A binder for this site on ParE, a plasmid stabilization system protein from Roseobacteraceae, faced a problem of mixed chemistry. Acidic and basic side chains lay among leucines, an isoleucine and a phenylalanine, and covering such a greasy surface risks stripping water from nearby charges without giving them partners. All structures and binding effects described here were predicted, and none was measured in an experiment.

Target sequence: MRVVYLRSAAADLRWLRSYYGRVFPDGVPKARAAVRRMESLLLDNPFIGTATHRPEVRRLRIARTPFFVLYRPAPERIEILRVIDSRSLDSTIEAD

Starting antibody Fv: VH: QVQLVESGGGVVQPGGSLRLSCAASGFTFSSYNMHWVRQVPGKGLEWVAIIADDDGEEYYADSVQGRFTISRDNSKKTLFLRMNSLRAEDTAVYYCAKKEKKGSPSYYWGQGTLVTVSS VL: DIQMTQSPSTLSASVGDRVTITCRASQGISNYLAWYQQKPGKAPKLLIYKASTLESGVPSRFSGSGSGTEFTLTITSLQPEDFATYYCQQRYNSETFGQGTKVEIK

Here is the predicted structure of the unmutated complex.
């Protein structure tokens, strides 16, 4: 089992890394570590996130960050669909 | 060799409290997420709680949220489950578990400790 | 929530028999199904995941099939070490187990 970032989530992460690297560079290593811990938890139990209106999609806050992921547990992988800053207008977006 | 040994089970009345412990050895305890899973005798398994490695974010099944607390002491290589407001449906054998490795579908399990919630 | 129902609850068989256990989900779960074996006093052991994929080290006499709502575990030549309780588990939207099937010596 592995964590896979779909195209939309990879784009979210690329934008966030670029923005954080310019604005809050001291926070980048902590954010990276928090993402790795979130991935480890999801690999251990894919269902720790809260349910959304779509039964196959879940939401999980990345602990100690303002970010959350929308993700889908699949038989052989965890599919990350979005990475969203909870402080932005996009934070009201649910899966789909 | 990985060993997980649960203790602290017993008989308790509804509304009562218990604290379970799990002594771990044979692996770098602080580097692993740790799990509590339970099994009603003659029934299937139910995930109860997980605590992240090292500094430990905690996650709970809906059935125990607000009543149970998972914790860890990495210096003593010990995992805990404090159970409050116990109900008859909490009667089960409680297992301490860890994944064999990250992404593995398989766990190492303890021997379990029985909790009976009965009048 | 998704309920998992196994049949039979108990099955008596002899060494060498072909054994079939079924698991039904209350709604479609695609192939998000696992099978476990548990012997008395021991923790459960994963046999099959994704409905039909054998876990490493599991003998080839075990096989799984099905999708959607109906799934089957088959043991093609029962061995003495296969007398145990077997559980199915859905992983579609949570982790829900069936009630178990005990395979006993006839």
């Amino acid at each position: 089992m592995r964590v896979v970032y779909l195209r939309s989530a990879a784009a979210d992460l690329r934008w966030l890394r670029s923005y954080y690297g310019r604005v809050f560079p001291d926070g980048v290593p902590k954010a990276r570590a928090a993402v790795r811990r979130m991935e480890s938890l999801l690999l251990d139990n894919p269902f720790i996130g809260t349910a959304t209106h779509r039964p196959e999609v879940r939401r999980l806050r990345i602990a100690r960050t303002p970010f959350f992921v929308l993700y889908r547990p699949a038989p052989e992988r965890i599919e990350i669909l979005r990475v969203i800053d909870s402080r932005s207008l996009d934070s009201t977006i649910e899966a789909d | 060799q990985v060993q997980l040994v649960e203790s602290g089970g017993g008989v308790v009345q509804p509304g009562g409290s218990l604290r379970l412990s799990c002594a771990a050895s044979g692996f770098t305890f602080s580097s692993y997420n740790m799990h509590w899973v339970r099994q009603v005798p003659g029934k299937g398994l139910e995930w109860v709680a997980i605590i992240a490695d090292d500094d430990g974010e905690e996650y709970y099944a809906d059935s125990v949220q607000g009543r149970f607390t998972i914790s860890r002491d990495n210096s003593k290589k010990t995992l805990f489950l404090r159970m409050n407001s116990l109900r008859a449906e909490d009667t089960a054998v409680y297992y301490c578990a860890k994944k064999e490795k990250k992404g593995s579908p398989s766990y190492y399990w303890g021997q379990g400790t029985l909790v009976t919630v009965s009048s | 929530d998704i309920q998992m129902t196994q049949s039979p609850s108990t099955l008596s068989a002899s060494v060498g028999d072909r054994v079939t256990i079924t698991c039904r989900a209350s709604q479609g779960i695609s192939n998000y199904l696992a099978w476990y074996q548990q012997k008395p006093g021991k923790a459960p052991k994963l046999l099959i995941y994704k409905a039909s994929t054998l876990e490493s080290g599991v003998p080839s006499r075990f096989s799984g099939s099905g999708s959607g709502t109906e799934f089957t575990l088959t043991i093609t030549s029962l061995q003495p070490e296969d007398f145990a309780t077997y559980y199915c588990q859905q992983r579609y939207n949570s982790e829900t187990f069936g009630q178990g099937t005990k395979v006993e010596i006839k």

Binder residues are marked HC (heavy chain) or LC (light chain), and unmarked residues belong to the target. Numbering runs sequentially along each chain. The starting design served as the first running best.

## Step 1: HC 102 and LC 91

Arginine went in place of HC Lys102, which had no stable contact, and tyrosine in place of LC Arg91, which rested against Phe47. The predicted effect was negative, and the pair was dropped. The variant could not be placed reliably on the target, so contacts offered no explanation.

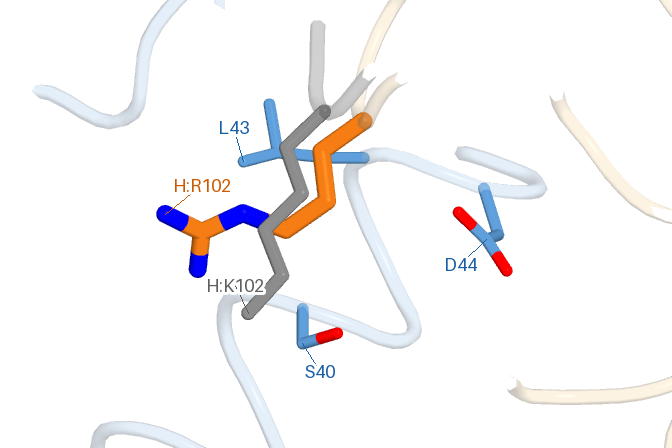
Arginine in place of HC Lys102 near Ser40, Leu43 and Asp44, with the old side chain gray, the new one orange and target residues blue. The close-ups each come from a single predicted structure, whose polar contacts are dashed; a bond that most other predictions lack is treated as absent in the text.

## Step 2: HC 50 and LC 32

This step put aspartate in place of HC Ile50, which lay against Leu41, and tryptophan in place of LC Tyr32, which hydrogen-bonded to the Pro73 backbone and covered Ala74 and Pro75. It was computed to be strongly unfavorable, and no dependable pose emerged. Burying a charge beside a leucine may have been costly, though the bulkier ring could also have contributed.

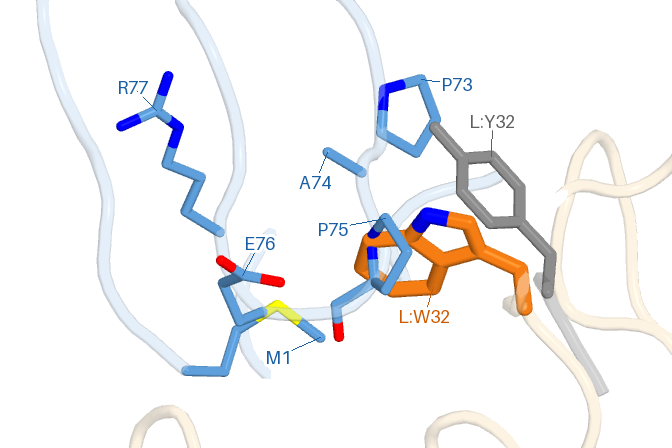
Tryptophan in place of LC Tyr32, laid onto the earlier design's pose, near Pro73, Ala74 and Pro75.

## Step 3: HC 35, HC 50 and LC 92

Isoleucine went in place of HC His35, a hydrogen-bond partner of Asp44, valine in place of HC Ile50 beside Leu41, and serine in place of LC Tyr92, which grazed Phe47. The predicted effect was negative. HC Ile35 only brushed Asp44, HC Val50 touched Asn45 instead of Leu41, and HC Asn33 lost its bond to the Ser40 backbone. HC Asp54 gained a salt bridge to Arg37, but this probably could not repay leaving Asp44 short of a polar partner.

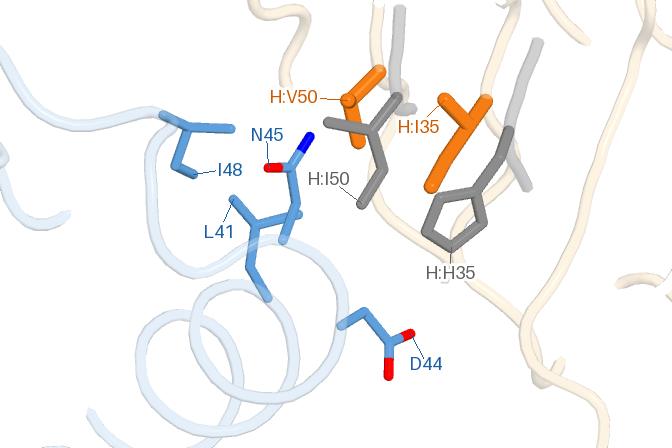
Valine in place of HC Ile50 and isoleucine in place of HC His35, with Leu41, Asp44, Asn45 and Ile48.

## Step 4: LC 32 and LC 93

Valine was tried in place of LC Tyr32, the ring over Pro73 to Pro75, with glutamine in place of LC Asn93, whose backbone hydrogen-bonded to Arg58. The pair was computed to be favorable and became the running best. LC Val32 kept only Pro75, while LC Gln93 reached Pro55 and Glu56. That new surface may have offset the lost hydrogen bonds.

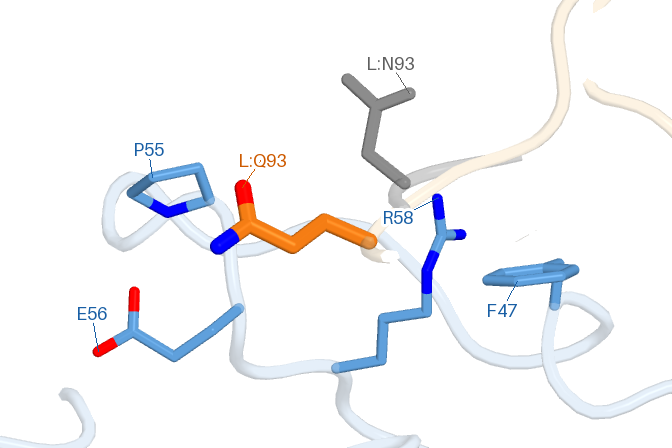
Glutamine in place of LC Asn93, with Phe47, Pro55, Glu56 and Arg58.

## Step 5: HC 54, HC 102 and HC 106

The replacements were asparagine in place of HC Asp54, arginine in place of HC Lys102 and aspartate in place of HC Ser106, all at positions without lasting contacts. Their predicted effect was negative. The arginine merely skimmed Ser40 and Asp44, and the others stayed unengaged. HC Asp55 lost its salt bridge to Arg64, a possible indirect cost.

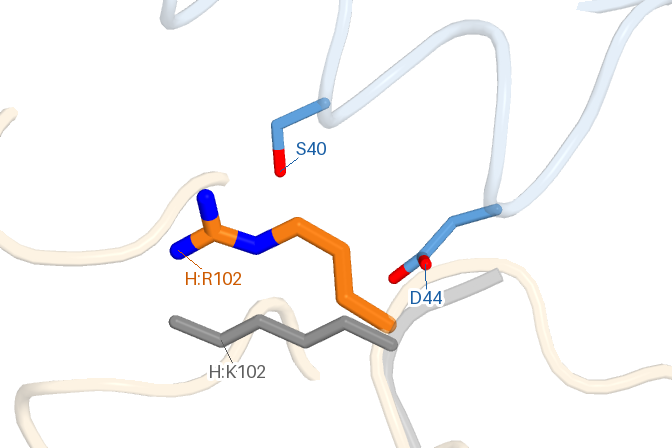
Arginine in place of HC Lys102, with Ser40 and Asp44.

## Step 6: HC 54 and HC 106

Asparagine in place of HC Asp54 and aspartate in place of HC Ser106, both out of steady contact, were tested without the arginine. This was computed to be unfavorable, so the previous setback had not required the arginine. Neither new residue engaged the target. HC Lys99 gained a bond to the Asp44 backbone and LC Gln93 left Glu56, shifts that did not clearly explain the result.

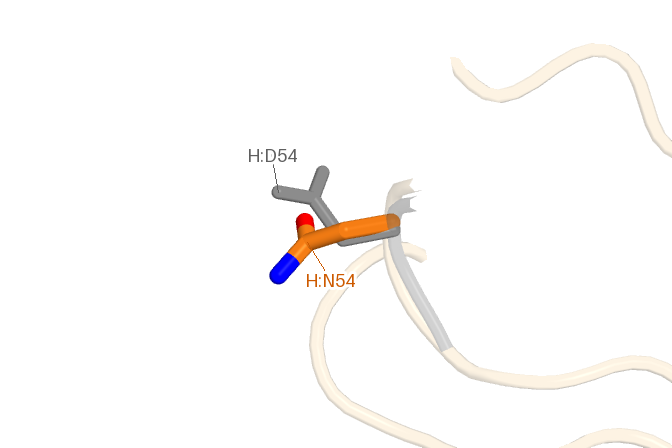
Asparagine in place of HC Asp54, with no target residue close enough to draw.

## Step 7: HC 53, HC 103 and LC 94

Leucine went in place of HC Asp53, which formed a salt bridge with Arg37. With it came threonine in place of HC Gly103, faintly touching Asp44, and glutamate in place of LC Ser94, faintly touching Phe47 and Arg58. The predicted effect was negative. The leucine leaned on Arg37 but could not balance its charge, and HC Asp55 also let go of that arginine. These losses plausibly outweighed new backbone bonds to Arg64 and Asp44.

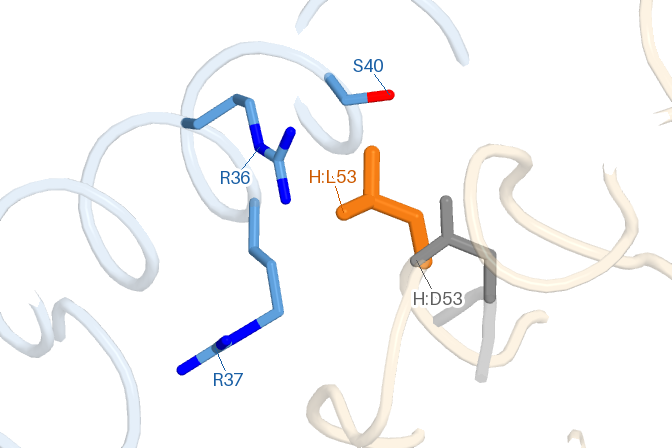
Leucine in place of HC Asp53, with Arg36, Arg37 and Ser40.

## Step 8: HC 33 and LC 94

HC Asn33 hydrogen-bonded to Ser40 and Asp44 and sat against Leu41, whereas LC Ser94 was marginal. Serine in place of the former and methionine in place of the latter were computed to be strongly unfavorable. The binding pose was left uncertain. Serine may have been too short to do the work of the asparagine's amide, although it was not tested alone.

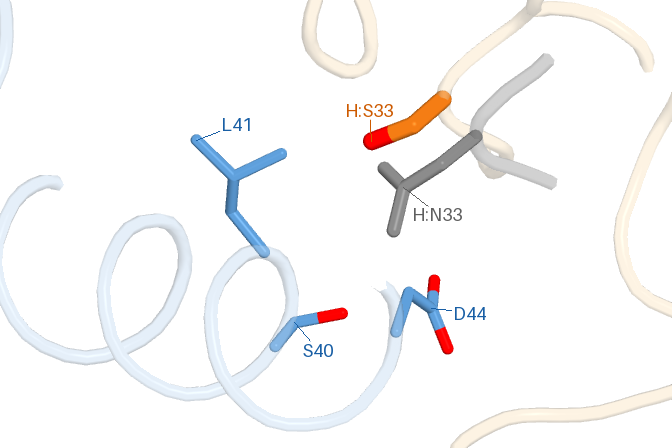
Serine in place of HC Asn33, with Ser40, Leu41 and Asp44.

## Step 9: HC 55 and LC 92

Threonine went in place of HC Asp55, which paired with Arg37 and Arg64, and leucine in place of LC Tyr92, which brushed Pro73. The combination had a negative predicted effect. The threonine hydrogen-bonded to Arg37 and, through its backbone, to Arg64, while the leucine made only glancing contacts. HC Glu57 picked up a salt bridge to Arg37 and LC Gln93 lost Glu56, leaving no clear cause.

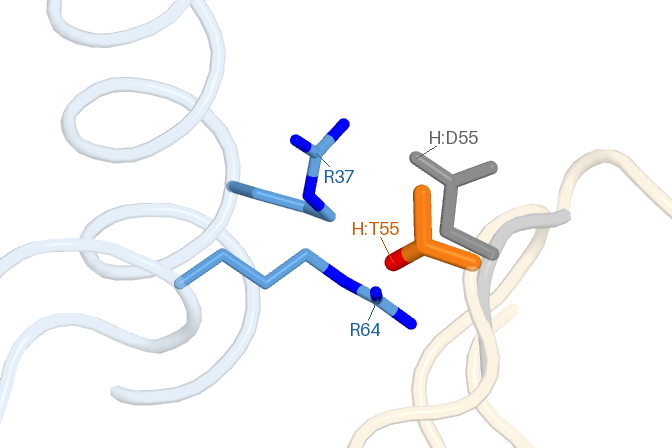
Threonine in place of HC Asp55, with Arg37 and Arg64.

## Step 10: HC 33 and HC 55

This step placed arginine in place of HC Asn33, the partner of Ser40 and Asp44, and tryptophan in place of HC Asp55, the partner of Arg37 and Arg64. The predicted effect was strongly negative, with no trustworthy pose. Arginine can pair with aspartate, but it may have been too long for this spot, and the tryptophan added bulk too.

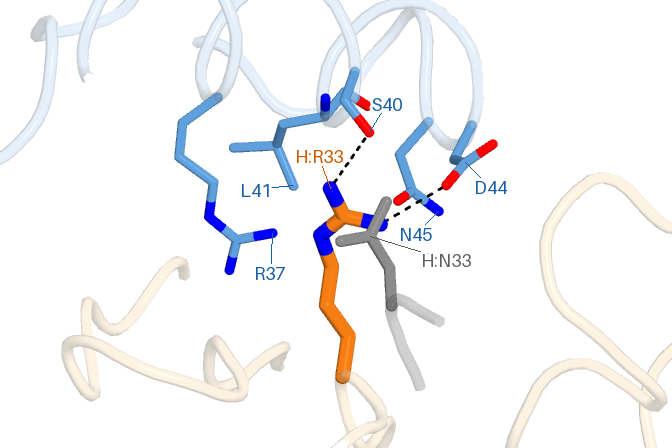
Arginine in place of HC Asn33, with Arg37, Ser40, Leu41 and Asp44.

## Step 11: HC 55, LC 32 and LC 93

Glycine went in place of HC Asp55, still paired with Arg37 and Arg64. Tyrosine in place of LC Val32 (on Pro75) and asparagine in place of LC Gln93 (on Pro55 and Glu56) restored the original light chain. The set was computed to be favorable and became the running best.

LC Tyr32 again covered Ala74 and Pro75, and the LC Asn93 backbone bonded to Arg58. The glycine made no lasting contact, but HC Asp54 now paired with Arg37. As the only remaining difference from the start, the glycine accounted for the predicted gain over that design, perhaps by letting the loop turn more easily.

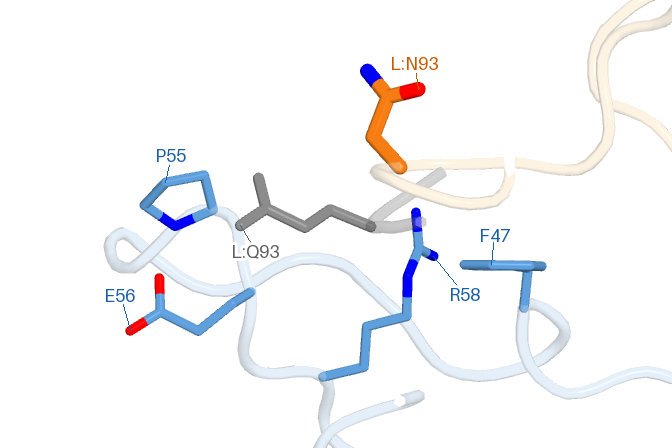
Asparagine in place of LC Gln93, with Phe47, Pro55, Glu56 and Arg58.

## Step 12: HC 54, HC 59 and LC 95

Glutamine went in place of HC Asp54 (paired with Arg37 and Arg64), asparagine in place of HC Tyr59 (against Ile48 and Leu60) and tryptophan in place of LC Glu95 (against Phe47). Together they were computed to be strongly unfavorable. The glutamine disengaged, the asparagine retained only Ile48, and the tryptophan touched Asn45 and Phe47. Losing both charge pairing and hydrophobic cover was a likely cause.

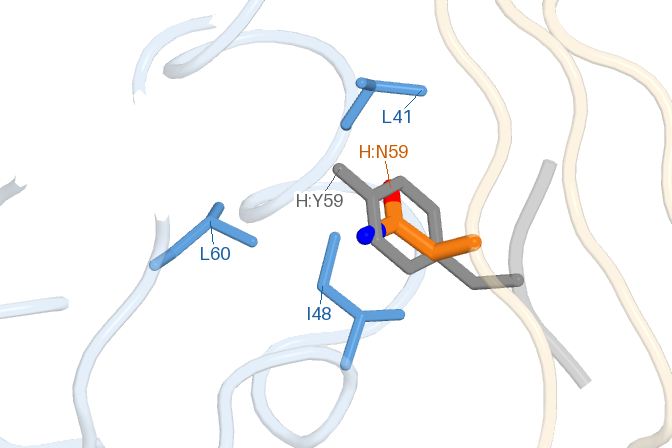
Asparagine in place of HC Tyr59, with Leu41, Ile48 and Leu60.

## Step 13: HC 56 and LC 31

Alanine was tried in place of HC Gly56, which grazed Arg64, and aspartate in place of LC Asn31, which grazed Pro75. The predicted effect was neutral, and neither was kept. The alanine still grazed Arg64 and the aspartate had no steady partner, as might be expected at the rim of an interface.

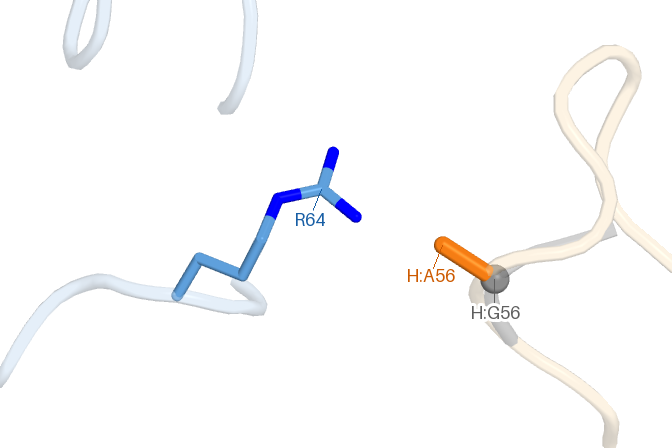
Alanine in place of HC Gly56, with Arg64.

## Step 14: HC 102 and LC 95

Arginine went in place of the unengaged HC Lys102, and threonine in place of LC Glu95, beside Phe47. The predicted effect was positive, making this the running best. The arginine formed a salt bridge with Glu39 and lay along Leu43, while the threonine kept Phe47. HC Asp53 also paired with Arg37, and HC Gly103 bonded backbone to backbone with Met1. The arginine had shown no such grip in steps 1 or 5, so any benefit probably depended on context, and removing a charge beside Phe47 may have helped.

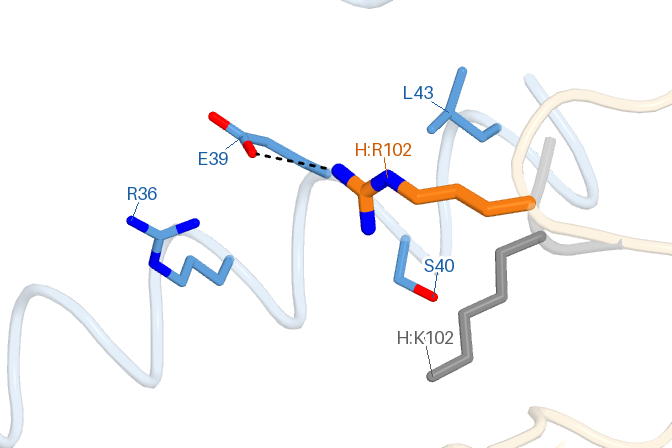
Arginine in place of HC Lys102, with Arg36, Glu39, Ser40 and Leu43.

## Step 15: HC 102 and LC 95

Lysine went in place of HC Arg102, the partner of Glu39 and Leu43, and leucine in place of LC Thr95, next to Phe47. This was computed to be unfavorable. The leucine kept Phe47, but the lysine held nothing and HC Asp53 lost Arg37. The pattern suggested that arginine's longer, broader side chain mattered beyond its charge, though the leucine could have shared the blame.

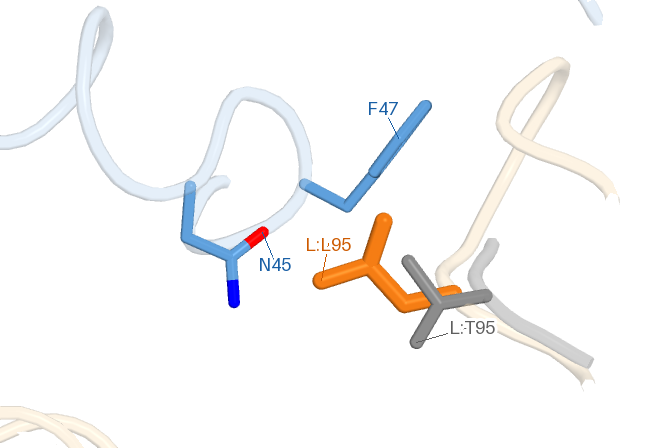
Leucine in place of LC Thr95, with Asn45 and Phe47.

## Step 16: HC 54, HC 106 and LC 32

This step combined asparagine in place of HC Asp54 (paired with Arg37), aspartate in place of HC Ser106 (no steady contact) and valine in place of LC Tyr32 (on Ala74 and Pro75). The predicted effect was negligible, and the running best stood. The asparagine hydrogen-bonded to Arg37, the aspartate stayed free and the valine kept Pro75, which apparently sufficed.

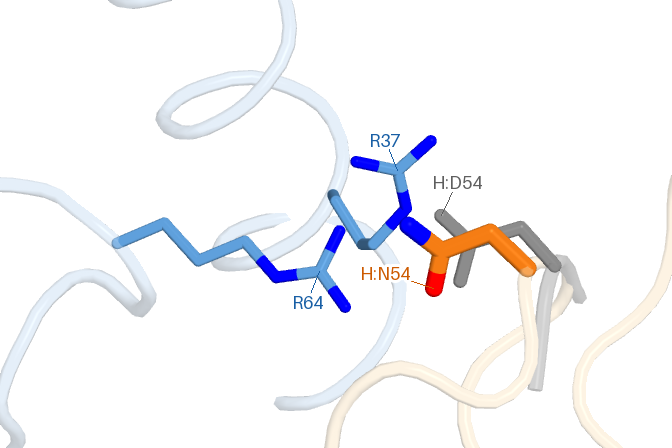
Asparagine in place of HC Asp54, with Arg37 and Arg64.

## Step 17: HC 54 and HC 106

Asparagine in place of HC Asp54, the partner of Arg37, and aspartate in place of the unengaged HC Ser106 were tried with LC Tyr32 intact. They were computed to be neutral and were not kept. The asparagine again bonded to Arg37. Unlike in step 6, the pair was tolerated, perhaps because the loop now brought that amide within reach. Comparison with step 16 suggested that tyrosine and valine served similarly at LC 32.

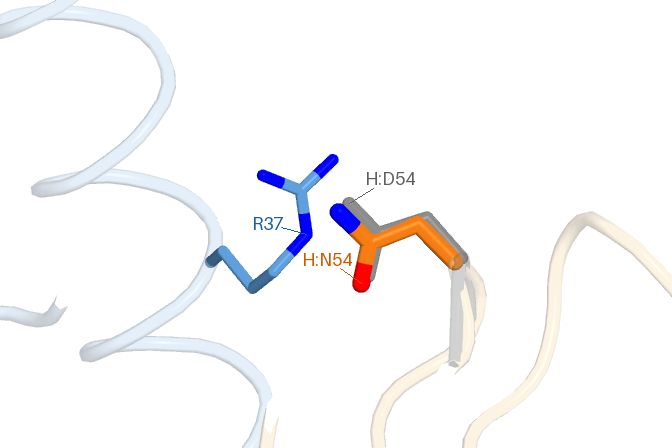
Asparagine in place of HC Asp54, with Arg37.

## Step 18: HC 52 and HC 59

Glutamate went in place of HC Ala52, tucked against Arg37 and Leu41, and methionine in place of HC Tyr59, against Ile48 and Leu60. The predicted effect was strongly negative, and no reliable pose was found. A large charged group may have crowded Leu41, or methionine may have covered the hydrophobic patch less well than the ring.

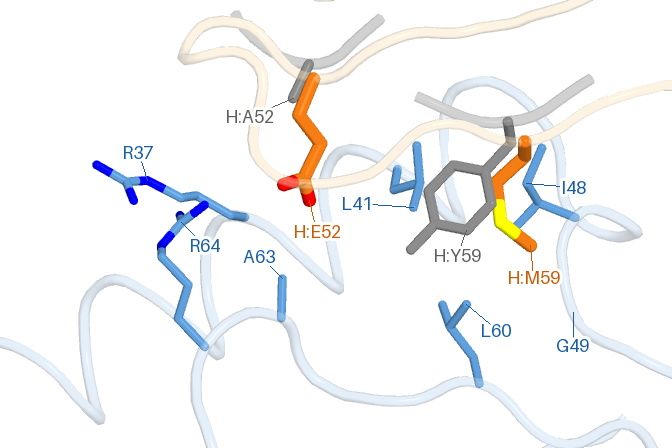
Methionine in place of HC Tyr59 and glutamate in place of HC Ala52, with Arg37, Leu41, Ile48 and Leu60.

## What the predictions favored

The best design came from step 14, with glycine in place of HC Asp55, arginine in place of HC Lys102 and threonine in place of LC Glu95. It was computed to be far more favorable than the start, with a confidently modelled interface.

Final design: VH: QVQLVESGGGVVQPGGSLRLSCAASGFTFSSYNMHWVRQVPGKGLEWVAIIADDGGEEYYADSVQGRFTISRDNSKKTLFLRMNSLRAEDTAVYYCAKKEKRGSPSYYWGQGTLVTVSS VL: DIQMTQSPSTLSASVGDRVTITCRASQGISNYLAWYQQKPGKAPKLLIYKASTLESGVPSRFSGSGSGTEFTLTITSLQPEDFATYYCQQRYNSTTFGQGTKVEIK

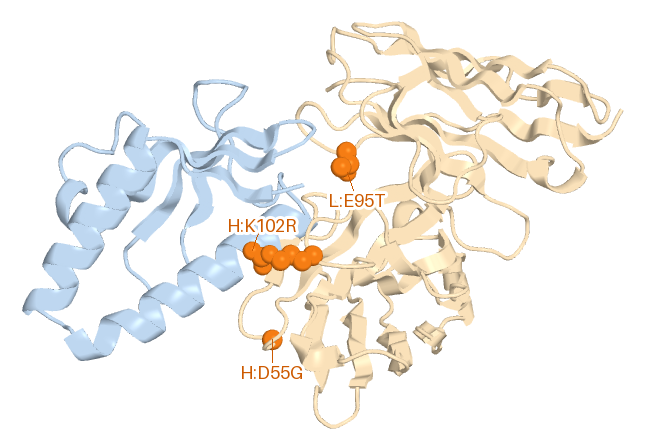
The final complex, with the target pale blue, the binder pale orange and side chains that differ from the start as orange spheres.

At the center, the predictions favored compact hydrogen-bond donors, HC Asn33 for Ser40 and Asp44 and HC His35 for Asp44, with HC Tyr107 bonding to the Asp44 backbone. The hydrophobic surface suited HC Ile50 and the small HC Ala52 at Leu41, and the ring of HC Tyr59 over Ile48 and Leu60. Around these, the models favored an acid at HC 53 and an acid or short amide at HC 54 for Arg37, glycine at HC 55, and arginine at HC 102 for Glu39 together with threonine at LC 95 beside Phe47. Either tyrosine or valine at LC 32 covered Pro75.

The changes to avoid were acids beside Leu41, a different side chain at HC 33 or HC 35, and loss of the ring at HC 59. Each was tested alongside other replacements, so these warnings remained inferences from predictions.